# Designing a minibinder for Bacillus alkaline phosphatase

The target is alkaline phosphatase from Bacillus.

Target sequence: MANLIRKLRHPKEPQNLSFTATSDSISVKWDAVEGATSYNVYRGADKRLDKNVTDTSYVATGMNPDTKLTINVTAVNEAGESPMSEIVTQTEPASTGE

Starting binder: QSWKQALEDFRRRTLRKISSILKNIFGFSPQQAEQLLEEIAPYISKPFSILKSYFSKMDKKGKGEEAVKIIEKMEKLVLGQ

The two are predicted to dock like this:
């Protein structure tokens, strides 16, 4: 009964977004949303859909050093899609910028 | 809350239009366009949204409504370019 009720309600937006980075990648993680079957990941300041994932992480590679990238994540279940949760990430400076 | 959604939609549409111009006219790679959008995004909708909210609340003798129409015309010019 409780699982069916969760499937009938729109999911809550993901919480506790955090990121780590290298000079050419970022990795975003978030807390699992109760009842979610997947997550949509929107990339960039113009919020373009990039991936649908079933775990609670997303990686972007091939980035330039010291470069910002906005990430928005939604939770998805049978009832629909949650509001966006946003994080602005930034790659590290070049490693040899030593 | 419909006005907040409209402002967010305006921001997304404007940024996507700028991205298209950067890529199709100026030859930016998708990553170059993406990177530039990150730098300009904080500035795109703030003046229009602030002005529209202010004049919507201060509509006396139709002056606020007139001001909002002018702001919307400027907004459309930005989108139409």
């Amino acid at each position: 009964m409780a699982n069916l009720i969760r499937k009938l309600r729109h999911p809550k937006e993901p919480q506790n977004l955090s990121f780590t980075a290298t000079s050419d990648s970022i990795s975003v993680k978030w807390d699992a949303v109760e009842g979610a079957t997947s997550y949509n990941v929107y990339r960039g300041a113009d919020k373009r859909l990039d991936k649908n994932v079933t775990d609670t992480s997303y990686v972007a590679t091939g980035m330039n050093p010291d470069t910002k990238l906005t990430i928005n994540v939604t939770a998805v279940n049978e009832a629909g899609e949650s509001p966006m949760s946003e994080i602005v990430t930034q790659t590290e400076p070049a490693s040899t910028g030593e | 809350q419909s006005w907040k959604q409209a402002l967010e939609d305006f921001r997304r549409r404007t940024l996507r239009k700028i991205s298209s111009i950067l890529k199709n006219i100026f030859g930016f790679s998708p990553q170059q366009a993406e990177q530039l959008l990150e730098e300009i995004a904080p500035y795109i909708s703030k003046p229009f949204s602030i002005l529209k909210s202010y004049f919507s609340k201060m509509d006396k003798k139709g002056k606020g409504e007139e001001a909002v129409k002018i702001i919307e015309k400027m907004e459309k010019l930005v989108l139409g370019q």

Every structure and outcome here is a computed prediction, not a laboratory measurement.

## Around the binder's three helices

Problem 1: What does L36->V/E75->M do to the starting binder?

Solution: The pair is expected to enhance affinity. Neither position 36 in helix 2 nor position 75 in helix 3 keeps in contact with the target, before or after, so the contacts do not explain the gain. Both substitutions carry forward into the parent, the running best on which each trial builds.

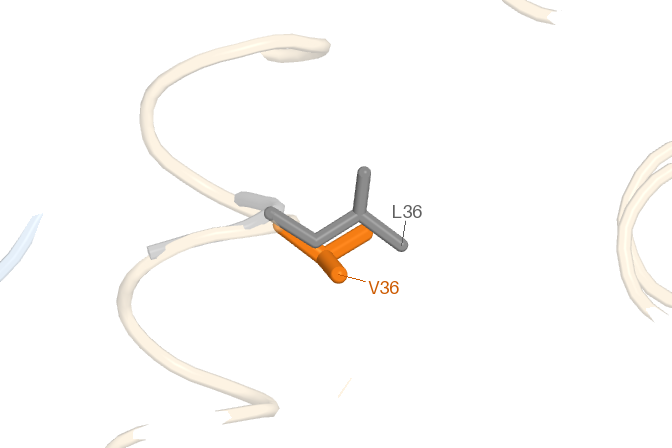
L36->V, with the old side chain gray and the new one orange; target residues, blue elsewhere, are too distant to draw. The close-ups each come from a single predicted structure, whose polar contacts are dashed; the text goes by what most predictions agree on, which may be fewer bonds.

Problem 2: How does R16->F/L37->M compare with the parent?

Solution: It ranks far lower. In helix 1, binder R16 hydrogen-bonds to the backbone of target loop residues D46 and K47, while L37 in helix 2 rests against that same D46. Phenylalanine cannot make those bonds, and both new side chains only graze the loop. Either substitution could be responsible.

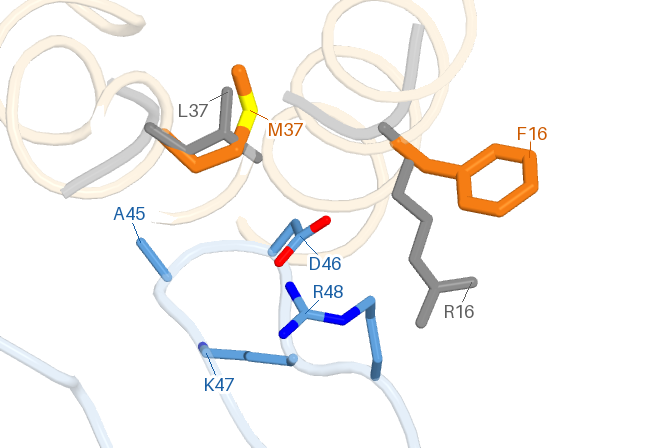
R16->F/L37->M beside target A45, D46, K47 and R48.

Problem 3: What happens with E34->W/Q35->S in helix 2?

Solution: The result is a large predicted loss. Binder E34 forms a salt bridge with target R43 and lies against target L69, both in strands, while binder Q35 meets target T67. The variant cannot be placed reliably, so its contacts are unknown. Losing the charge pair may contribute.

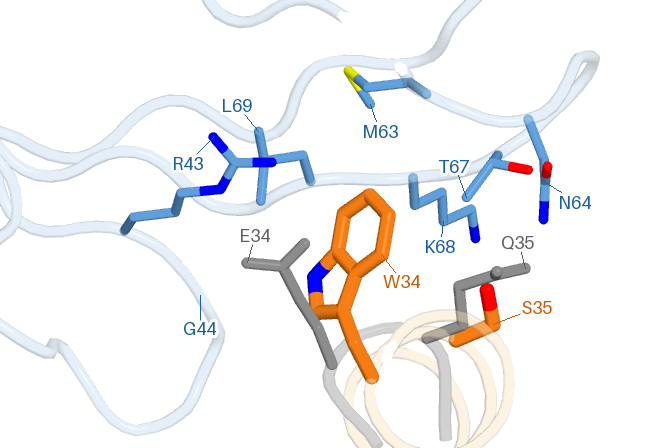
E34->W/Q35->S near target R43, T67 and L69.

Problem 4: What is the effect of E38->I, further along helix 2?

Solution: It is expected to reduce affinity. Binder E38 hydrogen-bonds to the backbone of target A45 and T70 and to the T70 side chain, while nestling against target K68 and L69. Of these, isoleucine keeps only the K68 contact, and binder E34 loses its salt bridge too. New contacts from binder Q31 to target M63 and N64 apparently cannot compensate.

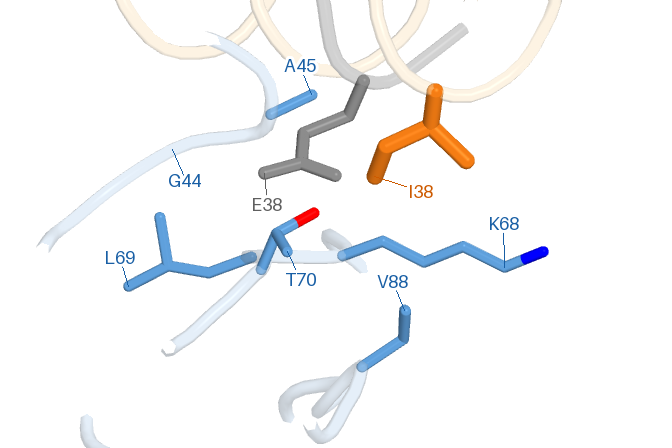
E38->I among target A45, K68, L69 and T70.

Problem 5: How does the binder respond to E66->A/K69->E in helix 3?

Solution: Its ranking is essentially unchanged, and the parent stays. Neither binder position has a lasting target contact in either design, which may be why the altered charges matter little.

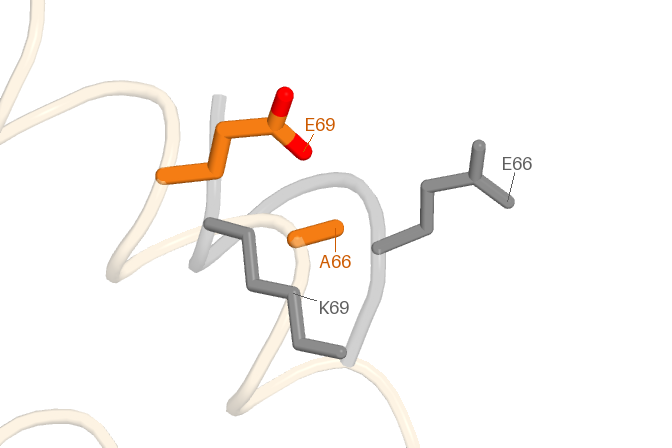
E66->A/K69->E, with no target residue near enough to draw.

## Facing the target's A45 and D46 loop

Problem 6: Where does R16->N/Q32->E rank?

Solution: It ranks lower than the parent. Binder N16 hydrogen-bonds to target D46 but gives up arginine's bonds to the loop backbone, plausibly because it is too short. Binder position 32 stays clear of the target, making position 16 the likelier cause, though this trial does not separate them.

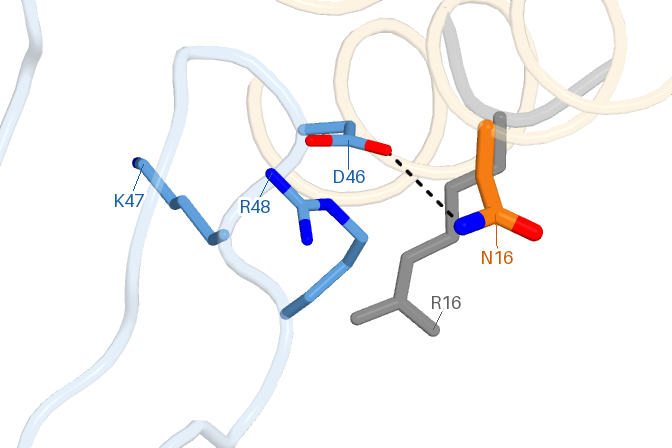
R16->N beside target D46, K47 and R48.

Problem 7: What comes of L37->M/A41->L in helix 2?

Solution: The predicted effect is strongly negative. Binder L41 sits more closely against target A45 than alanine does, but M37 trades leucine's contact with target D46 for a faint brush with A45. Both trials containing L37->M fare badly, suggesting that leucine's branched shape fits better, although neither tests that substitution alone.

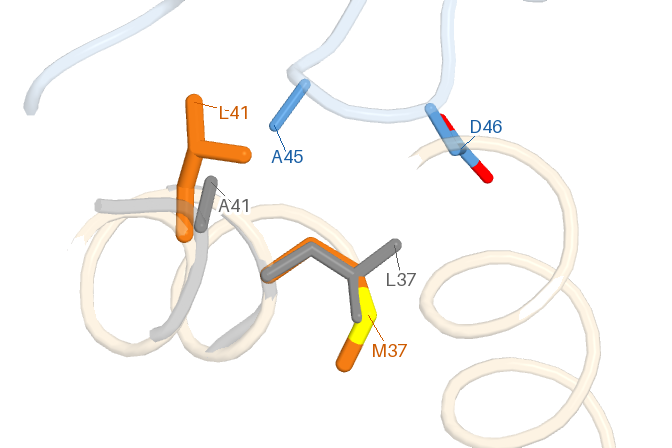
L37->M/A41->L next to target A45 and D46.

Problem 8: How does L37->Y/E38->D fare?

Solution: It ranks far lower, and no trustworthy bound arrangement emerges. Tyrosine may crowd target D46, where leucine rests in the parent. Aspartate keeps glutamate's charge but is one carbon shorter, and may not reach target A45 and T70. Their effects cannot be told apart here.

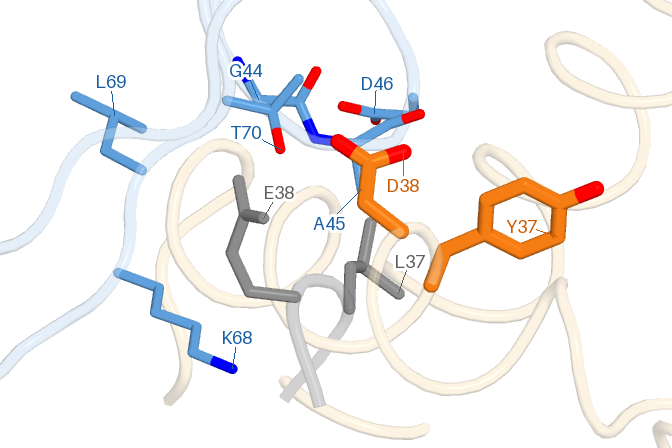
L37->Y/E38->D laid onto the parent's pose, with target A45, D46, K68, L69 and T70.

## Binder positions 38 and 16

Problem 9: What does E38->Q do by itself?

Solution: It is expected to reduce affinity sharply, and the binder's placement becomes uncertain. Glutamine has nearly the shape of glutamate, but it is neutral and swaps an accepting oxygen for a donating amide nitrogen. This suggests that the hydrogen bonds to target A45 and T70 depend on the carboxylate, and that length alone is insufficient.

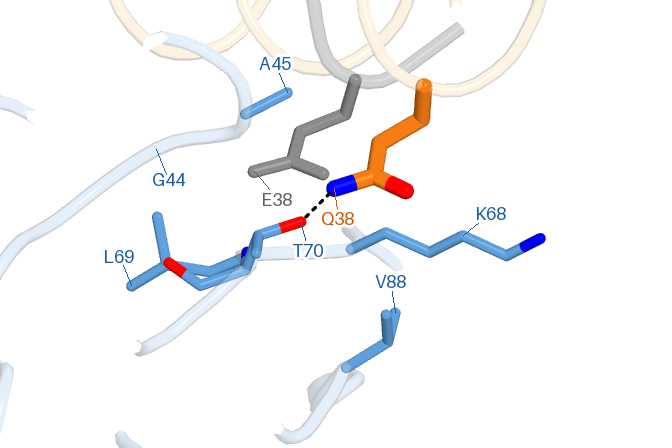
E38->Q near target G44, A45, K68, L69 and T70.

Problem 10: What about an aromatic side chain, with E38->Y?

Solution: This is a large predicted loss, with no dependable picture of the complex. Tyrosine's hydroxyl can hydrogen-bond, but it sits at the tip of a rigid, uncharged ring that probably cannot reproduce glutamate's links to the target backbone.

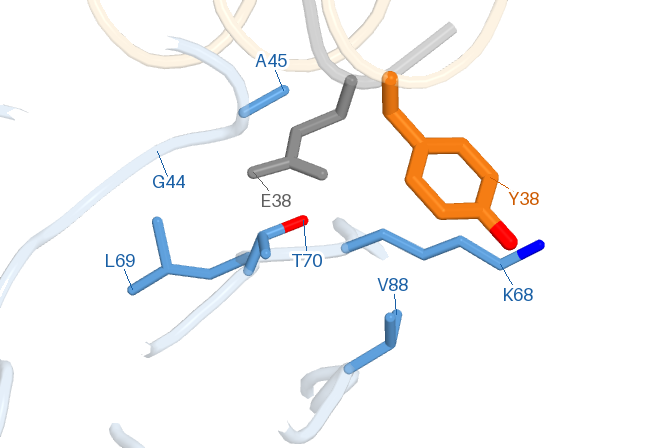
E38->Y with target A45, K68, L69, T70 and V88.

Problem 11: What follows from reversing a charge with R16->E?

Solution: The predicted effect is negative. Binder R16 lies near the positively charged target R48, so an acid might seem a natural partner. Yet E16 only skims target D46, itself acidic, and its side chain cannot donate hydrogen bonds to the loop backbone. Arginine's bonds and close fit appear to outweigh the nearby like charge.

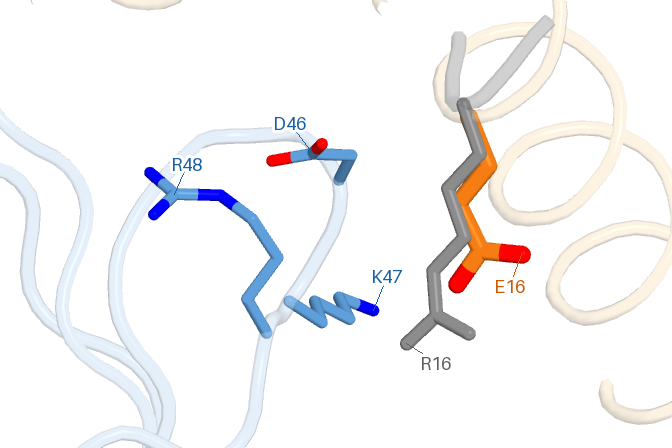
R16->E beside target D46, K47 and R48.

Problem 12: What happens when both positions change, in R16->G/E38->N?

Solution: The variant ranks far below the parent, and its position on the target is unresolved. Glycine removes the side chain that holds the target loop and may also loosen helix 1. Asparagine offers neither the reach nor the charge of binder E38. Either change, or both, could account for the drop.

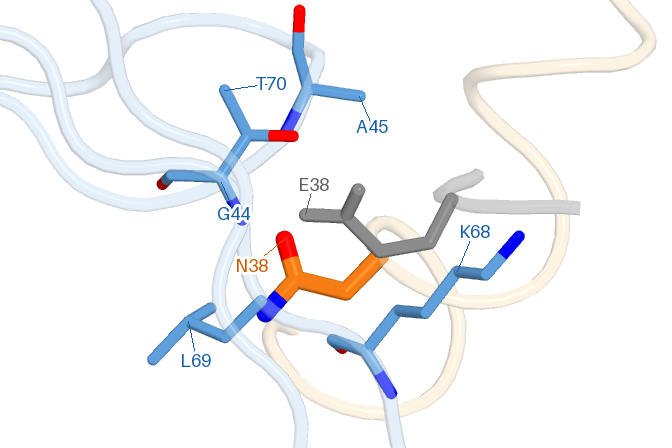
E38->N laid onto the parent's pose, with target A45, K68, L69 and T70.

Problem 13: How does E38->F compare?

Solution: It is expected to reduce affinity greatly. The modelled complex is too uncertain to read new contacts from. Phenylalanine has no polar group to replace glutamate's bonds to target A45 and T70, and hydrophobic bulk seems a poor exchange for them.

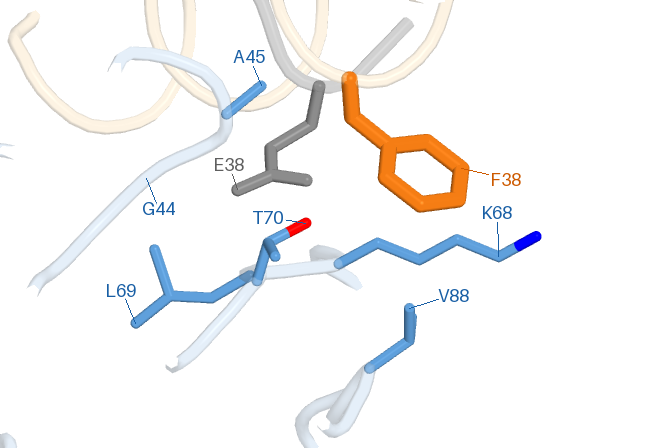
E38->F among target G44, A45, K68, L69 and T70.

Problem 14: What is the outcome of Q35->L/E38->W?

Solution: The predicted effect is strongly negative, again without a reliable placement. Hydrophobic side chains replace the polar ones facing target T67 and the adjoining strand. The other results at binder position 38 cast suspicion on tryptophan, but leucine may share the blame.

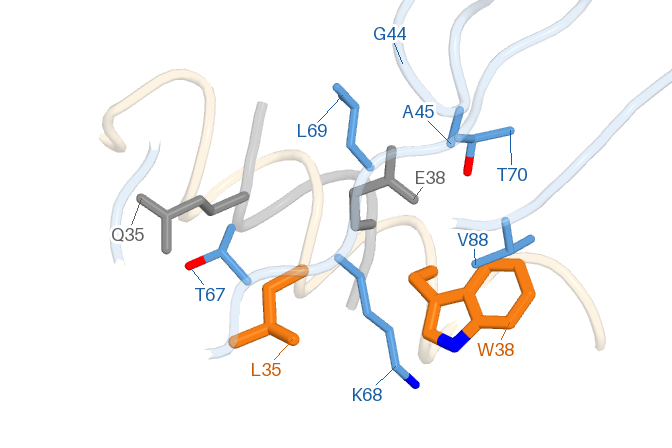
Q35->L/E38->W near target A45, T67, K68, L69 and T70.

## Along helices 2 and 3

Problem 15: Where does E34->D/Q35->H land?

Solution: It ranks lower. The shorter binder D34 forms a salt bridge with target R48 but leaves target R43 and L69, while binder H35 loses touch with target T67. Binder R11 also comes near the like-charged target K47. The new charge pair seems not to repay these changes, though neither substitution is isolated.

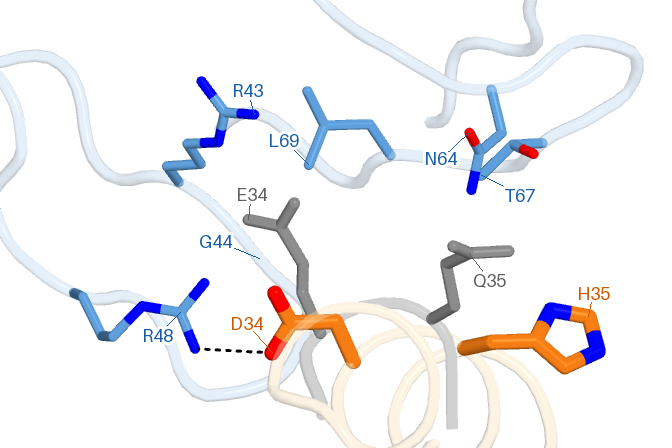
E34->D/Q35->H with target R43, R48, T67 and L69.

Problem 16: What does A41->N do in helix 2?

Solution: It brings a predicted gain. Alanine makes only glancing contact with target A45, whereas asparagine settles against it. In helix 1, binder R11 and R12 gain hydrogen bonds to the backbone of target A45 and D46, respectively, although R11 also approaches the positive target K47. A modestly larger side chain may help seat the loop against both helices. This variant becomes the parent.

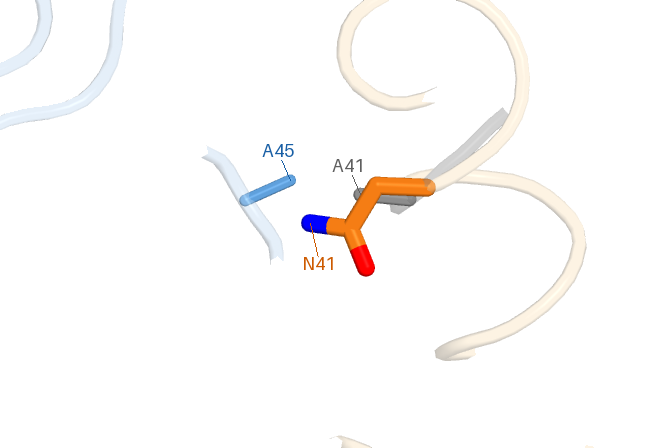
A41->N next to target A45.

Problem 17: How does L79->F in helix 3 affect the new parent?

Solution: The predicted effect is neutral, and the substitution is not kept. Neither side chain engages the target consistently. Binder R16 stops resting against target R48, with no evident cost.

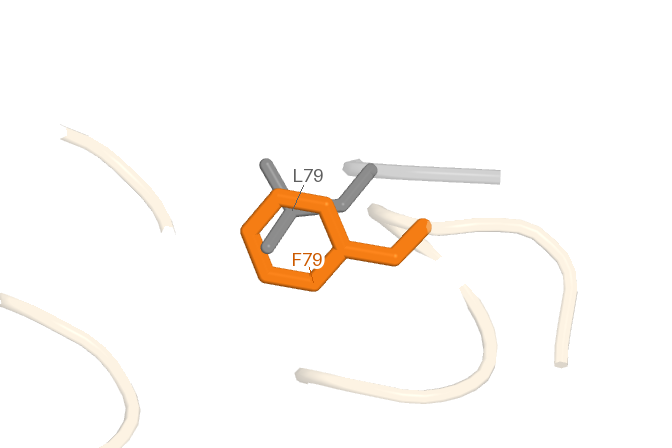
L79->F, with no target residue close enough to show.

## The whole interface

The best design carries L36->V/A41->N/E75->M. It ranks far higher than the starting binder, and its interface is predicted with confidence.

Final binder: QSWKQALEDFRRRTLRKISSILKNIFGFSPQQAEQVLEEINPYISKPFSILKSYFSKMDKKGKGEEAVKIIEKMMKLVLGQ

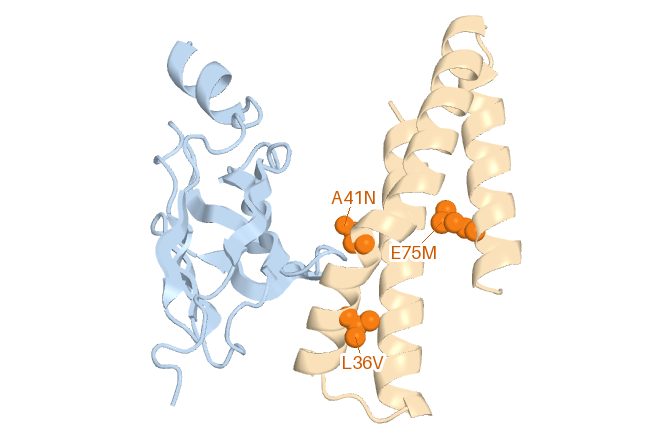
The final complex, with the target pale blue, the binder pale orange and side chains that differ from the start as orange spheres.

The predictions favor a binder that hydrogen-bonds to the backbone of the target's A45 to K47 loop while holding the neighboring strands. The clearest preference is for glutamate at binder position 38, whose reach and charge appear to link target A45 and T70. Every variant that replaces it ranks lower, even the one with glutamine.

On helix 1, the predictions favor arginine at position 16, a long hydrogen-bond donor, despite nearby target R48. Binder R11 and R12 also bond to the loop backbone, L15 leans on the loop, and E8 pairs with target K47, though none of these is varied here.

On helix 2, asparagine is favored over alanine at position 41. Paired substitutions give more tentative support for keeping binder E34 opposite target R43, binder Q35 by target T67 and binder L37 against target D46.

The changes to avoid, as far as the predictions go, are neutral or bulky side chains at binder position 38, and any trade of arginine's backbone hydrogen bonds at position 16 for an apparent match of charges.